# A minibinder for the edge strand of TsaE

The only tyrosine in the target, the bacterial tRNA threonylcarbamoyladenosine biosynthesis protein TsaE, sat in a loop leading into the strand where this 67-residue minibinder docked. All structures and effects on binding described here were computed, and none was tested experimentally.

Target sequence: MIERRLEDPAATHALGVRLGHAASAGIVIALIGDLGAGKTALVRGLAEGLGCPGPVQSPSYVLSMRHEGRIPLVHADAWRLGSSGELDDLELLEEAADGVLALEWADRFLDALPPDHLRVELSVEGQGRRARIEATGPRHRALEIAAGA

Starting binder: RELYKLRIYAGPGYPPSARLRIRVYVRDRGRRWRLVQTIYIWARDIDYLEIDRDRRDGPTYVDIEER

Structure prediction before any mutation:
Amino acid sequence: MIERRLEDPAATHALGVRLGHAASAGIVIALIGDLGAGKTALVRGLAEGLGCPGPVQSPSYVLSMRHEGRIPLVHADAWRLGSSGELDDLELLEEAADGVLALEWADRFLDALPPDHLRVELSVEGQGRRARIEATGPRHRALEIAAGA
Amino acid sequence: RELYKLRIYAGPGYPPSARLRIRVYVRDRGRRWRLVQTIYIWARDIDYLEIDRDRRDGPTYVDIEER
Repeated sequence: MIERRLEDPAATHALGVRLGHAASAGIVIALIGDLGAGKTALVRGLAEGLGCPGPVQSPSYVLSMRHEGRIPLVHADAWRLGSSGELDDLELLEEAADGVLALEWADRFLDALPPDHLRVELSVEGQGRRARIEATGPRHRALEIAAGA
Repeated sequence: RELYKLRIYAGPGYPPSARLRIRVYVRDRGRRWRLVQTIYIWARDIDYLEIDRDRRDGPTYVDIEER
């Protein structure tokens, strides 16, 4: 487990870029944190690191957005889902099989994700943010290490 | 970078619980269509859908299908 202080939004974005540079197809990232904690700023950095040139926006009413790029990014939001069955119906792992899945508001559905994933928890800390990054299995270990670099 | 909002409409006839797949294509200078984004949304929410696009994109085509 790695902890990082993020002084400003650029630091949150830079963390995302590092994760994107280290990621490969099959990576699953669970993003945890309250509104305003920087989840979408992190995903913008992630998209940049993955080579996805399109704009990234908060997926308010959207179930998922797939961005094409060097490594495709599936960006999804679990906020409005009522059950793990609804999450399963989205088939996010199939959609992201050739790329990276970033799931916002994932804390309610951690048990529905593959056992091996990356957890990224963002929280407000004073004027900045704090990130807690944990790989839950060996396929995501390199990303946890990259977050600490 | 300059962005604009693209509002997407589905035609009538989808039940509210339908999952729509929206594929967004842009036209390259080489006159090929390139898939750039795929969006899933429930039909009941489509009236709220605006997506950001780059003002420098060429012509845009949107394909909507129930999936």

The binder's third strand paired with the target through backbone hydrogen bonds: binder Val36 with Glu68, Thr38 with Arg66, and Tyr40 with Leu63 and Ser64. The binder's helix faced target Tyr61 and Arg80, while its N-terminus and fourth strand met the target loop from Pro53 to Gln57. Each design was compared with the parent sequence, the best binder up to that point.

## The third and fourth strands

Mutating threonine 38 to tyrosine and isoleucine 39 to methionine in the binder was predicted to disfavor binding. Thr38 had paired with target Arg66, and Ile39 had packed against target Val62 and Met65. The design could not be placed reliably on the target, so neither mutation could be assessed separately, and both were dropped.

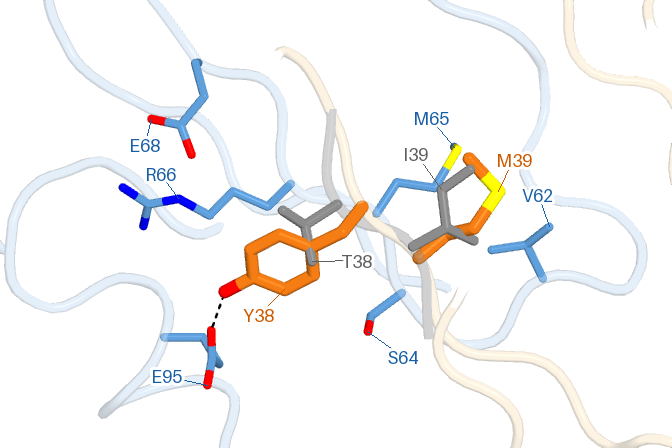
Binder threonine 38 to tyrosine and isoleucine 39 to methionine, with old side chains gray, new ones orange, and target residues including Val62, Met65 and Arg66 blue. Throughout, dashed lines are the polar contacts of just the one model drawn; only those that persist from model to model count as bonds in the text.

Changing binder isoleucine 51 to tyrosine was expected to impair engagement. The isoleucine had only grazed target Gln57 and Met65, yet its replacement left the binding pose uncertain. An aromatic ring may have been too bulky here, and isoleucine stayed.

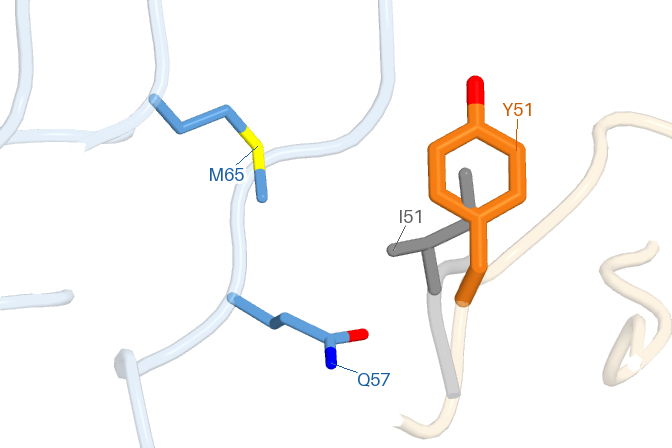
Binder isoleucine 51 to tyrosine, with target Gln57 and Met65.

Mutating binder aspartate 52 to leucine improved predicted affinity over the parent sequence. Both residues packed against target Pro55 and Gln57 and made a backbone hydrogen bond to Gln57. With the same contacts, the likely advantage was chemical: a hydrocarbon side chain suits a proline ring better than a carboxylate, which is costly to strip of water. Leu52 was carried forward.

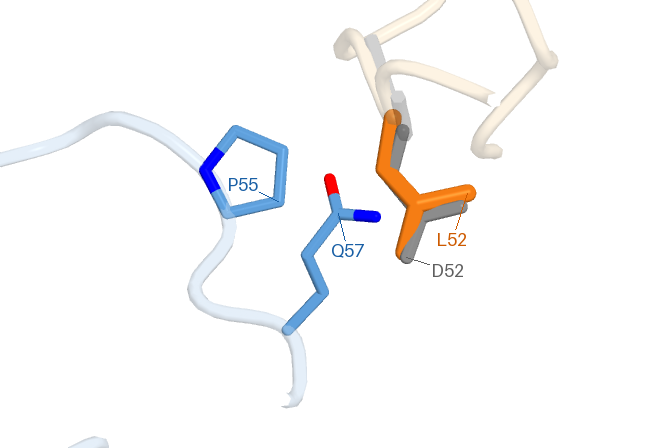
Binder aspartate 52 to leucine, with target Pro55 and Gln57.

Binder arginine 1 to leucine, combined with tyrosine 40 to phenylalanine, was a predicted loss for binding. Arg1 had hydrogen-bonded to the backbone of target Pro53, whereas leucine made no lasting contact. Phe40 retained the strand pairing and the packing on target Glu95 but no longer packed on Leu63, and binder Asp45 gained contact with target Tyr61. Either mutation could have been responsible, and neither was kept.

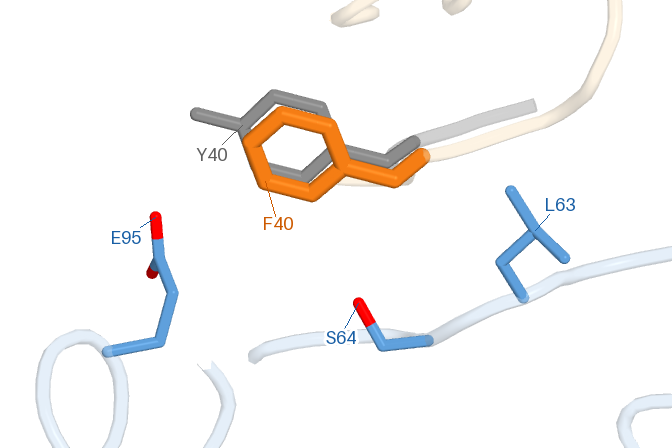
Binder tyrosine 40 to phenylalanine, with target Leu63, Ser64 and Glu95.

## The surfaces around target His67 and Tyr61

Binder leucine 6 to isoleucine and glutamine 37 to leucine together favored binding in the model. Position 6 had no stable target contact in either form. Gln37 had only brushed the target from Met65 to Glu68, while Leu37 packed against His67. That nonpolar contact was the more visible explanation, although the mutations were never separated. Both entered the parent sequence.

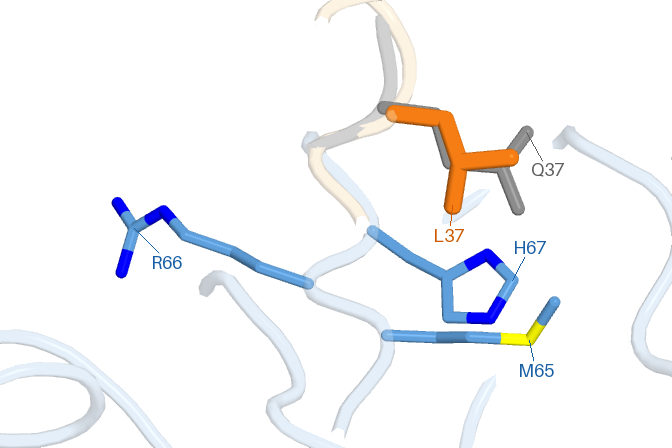
Binder glutamine 37 to leucine, with target Met65, Arg66 and His67.

When the binder took on leucine 37 to tyrosine, its predicted engagement was severely impaired. The ring kept the contact with target His67, added Gly54 and Met65, and hydrogen-bonded to the Pro55 backbone. Several contacts appeared elsewhere too, but binder Tyr40 lost its packing on target Leu63. The larger residue may have strained the fit despite touching more of the target, so Leu37 remained.

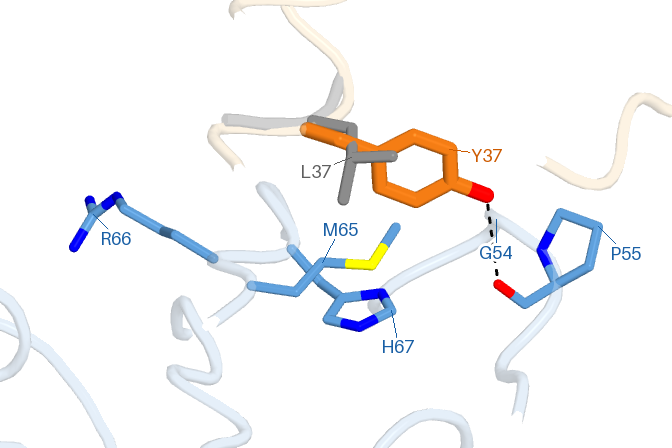
Binder leucine 37 to tyrosine, with target Gly54, Pro55, Met65 and His67.

Binder aspartate 45 to glutamate brought a decline in computed affinity from the parent sequence. Both acids formed a salt bridge with target Arg80, and glutamate also packed on target Tyr61. The contacts did not explain the decline, though the longer chain may have paid more to hold the same bridge. Aspartate was retained.

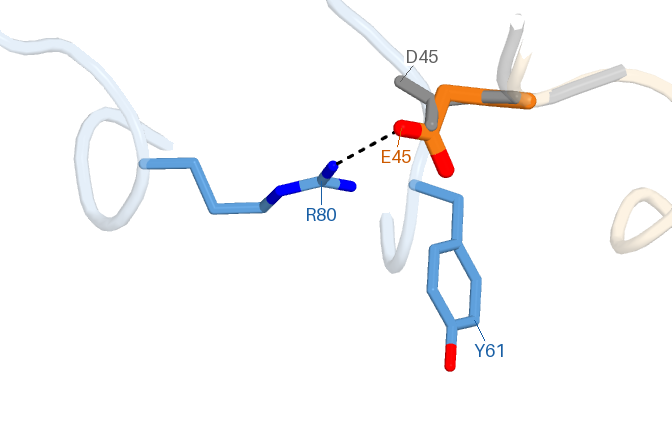
Binder aspartate 45 to glutamate, with target Tyr61 and Arg80.

Binder tyrosine 48 to arginine was a predicted gain for binding. Like the tyrosine, the arginine packed against target Tyr61, although it brought a positive charge near target Arg80. Its long chain and flat guanidinium group can lie well against an aromatic ring, which may have outweighed the repulsion. Arg48 was adopted.

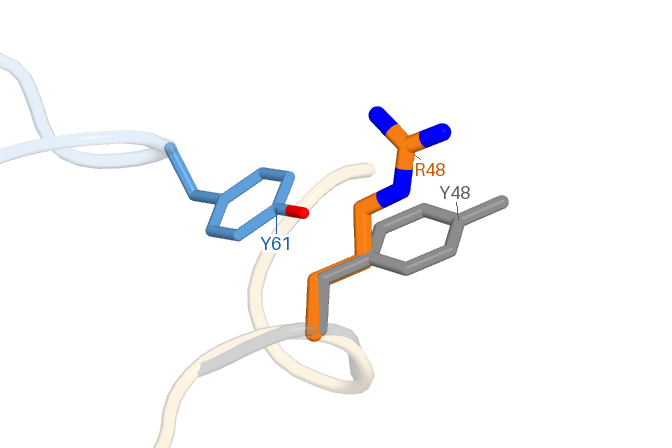
Binder tyrosine 48 to arginine, with target Tyr61.

## The binder's loops and strand side chains

Mutating binder glycine 30 to aspartate had a neutral influence on modeled binding. Neither residue made a sustained target contact from this loop, so the added charge apparently had little to act on. The parent sequence stood.

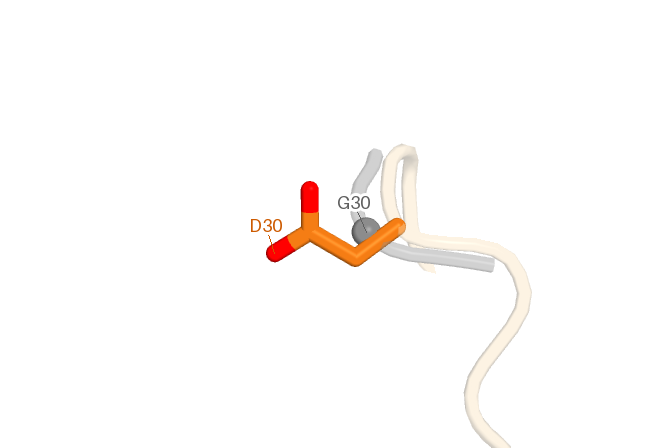
Binder glycine 30 to aspartate, with no target residue near enough to draw.

With isoleucine 39 changed to phenylalanine, the binder was expected to engage far more weakly. The ring packed on the same target residues, Val62 and Met65, while binder Leu35 gained contact with target Glu68 and binder Arg1 lost its packing on target Pro55. This suggested a site shaped for a compact, branched side chain, and Ile39 stayed.

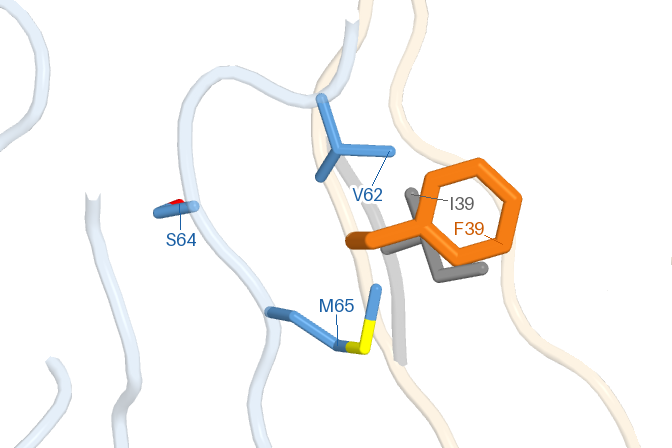
Binder isoleucine 39 to phenylalanine, with target Val62, Ser64 and Met65.

Binder arginine 1 to glutamine with glutamate 50 to proline caused a steep decline in predicted affinity and gave no dependable pose. Arg1 had contacted target Pro53 and Pro55, and the Glu50 backbone had hydrogen-bonded to target Gln57. Glutamine is shorter and uncharged, while proline restricts the backbone and lacks an amide hydrogen, so either could have loosened the hold on this loop. Both were discarded.

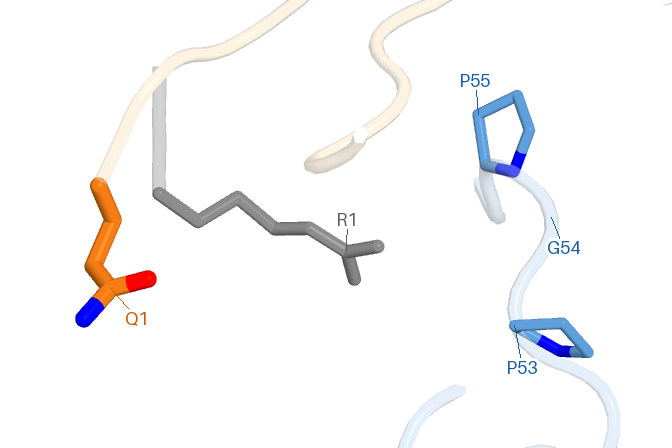
Binder arginine 1 to glutamine, with target Pro53, Gly54 and Pro55.

Binder leucine 35 to lysine plus isoleucine 51 to leucine was binding-neutral in the model. Position 35 still only skimmed target Glu68, with no salt bridge, and Leu51 added a faint contact with target Met65 to the one with Gln57. Binder Arg1 and Tyr40 lost their packing on target Pro55 and Leu63, respectively, without evident cost. The pair was not kept.

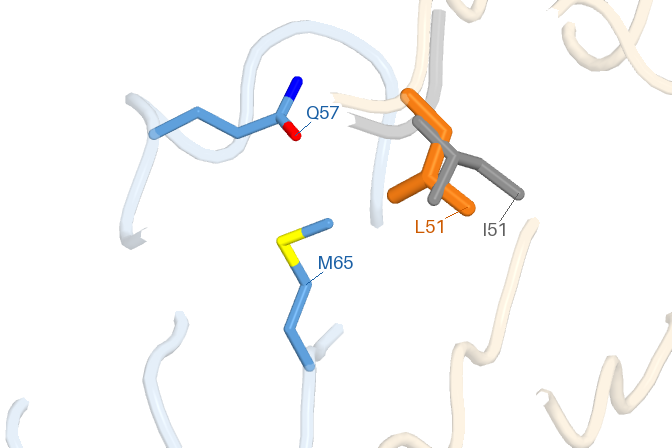
Binder isoleucine 51 to leucine, paired here with the mutation at position 35, beside target Gln57 and Met65.

Combining isoleucine 51 to leucine with tyrosine 61 to arginine, both in the binder, was predicted to favor binding. Leu51 again lightly touched target Gln57 and Met65, and binder position 61 made no persistent target contact before or after. New packing appeared between binder Leu37 and target Met65, and between binder Leu49 and target Val62. The benefit may have come from a subtle reseating that could not be assigned to one mutation. Both were carried forward.

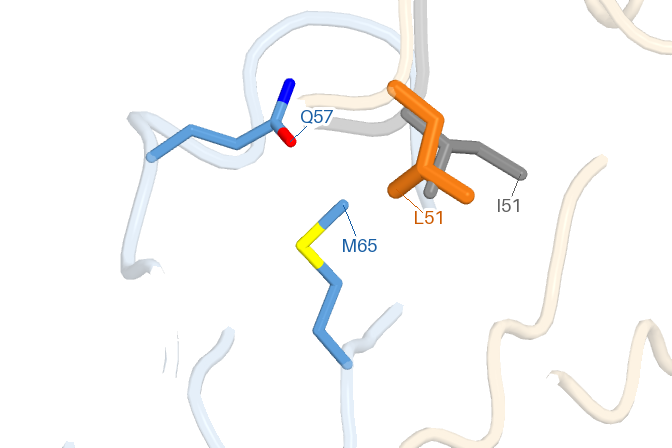
Binder isoleucine 51 to leucine, paired here with the mutation at position 61, beside target Gln57 and Met65.

## The polar contacts at the rim

Changing binder arginine 1 to methionine was expected to impair engagement severely. No reliable pose emerged, and methionine's side chain could not have replaced the hydrogen bond to the target Pro53 backbone. This single mutation showed that Arg1 mattered in the predictions, probably as a long, charged donor, and the arginine stayed.

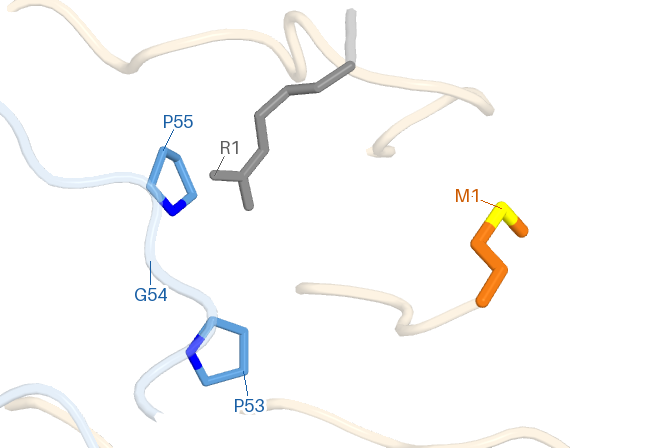
Binder arginine 1 to methionine, laid onto the parent's pose, with target Pro53, Gly54 and Pro55.

Binder arginine 19 to lysine produced no real departure from the parent sequence in predicted affinity. Lysine preserved the packing on target Leu63 but gave up the hydrogen bond to the Asp89 backbone, which therefore seemed dispensable. Arg19 remained.

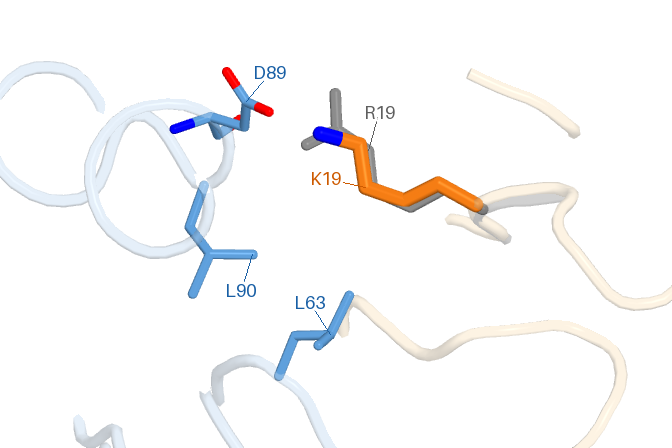
Binder arginine 19 to lysine, with target Leu63, Asp89 and Leu90.

Binder leucine 37 to phenylalanine with aspartate 45 to lysine was a large predicted loss for binding. Phe37 kept target Met65 and His67 and, like the earlier tyrosine, reached Gly54. Lys45 packed on target Tyr61 but replaced the salt bridge to Arg80 with a like-charge encounter. Binder Tyr40 gained a hydrogen bond to target Glu95 and lost its packing on Leu63, while binder Leu49 lost target Val62. Crowding and repulsion were both plausible causes, and neither mutation was kept.

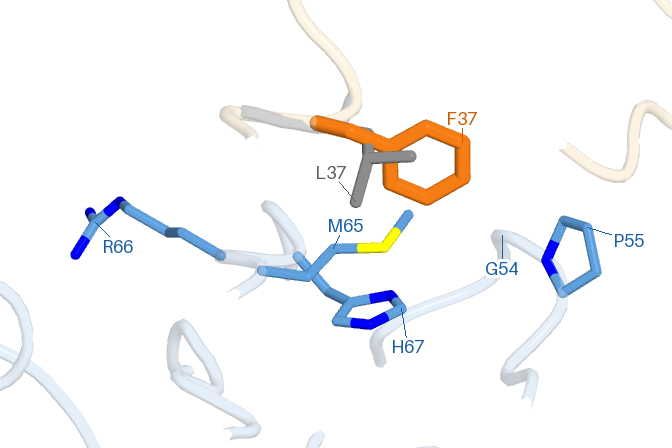
Binder leucine 37 to phenylalanine, with target Gly54, Met65 and His67.

## The complete interface

The best design carried Ile6, Leu37, Arg48, Leu51, Leu52 and Arg61. It had a confidently modeled interface and was predicted to bind far better than the starting binder.

Final binder: RELYKIRIYAGPGYPPSARLRIRVYVRDRGRRWRLVLTIYIWARDIDRLELLRDRRDGPTRVDIEER

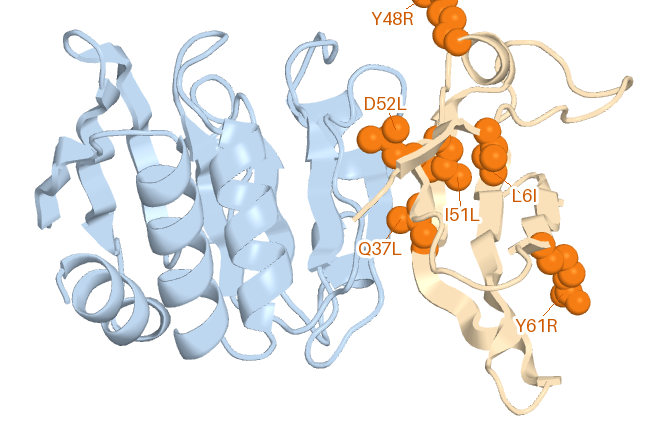
The final complex, with the target pale blue, the binder pale orange and the mutated side chains as orange spheres.

The predictions favored a binder that paired residues 36, 38 and 40 with the target strand from Leu63 to Glu68 and covered it with moderately sized nonpolar side chains. Binder Leu37 suited target Met65 and His67, Ile39 suited Val62 and Met65, and Leu52 suited the Pro55–Gln57 loop. Binder Tyr40, Ile41, Trp42 and Leu49 completed the packing, though none was varied alone.

At the edges, the models favored binder Arg1 against the target Pro53 backbone, a short acid at position 45 opposite target Arg80, and Arg48 on target Tyr61. Position 19 accepted lysine, and position 30 accepted aspartate. The predictions argued against aromatic rings at binder positions 37, 39 and 51, against replacing Arg1, and against lengthening Asp45, with charge reversal there also suspect. Extra contacts alone were a poor guide to predicted binding.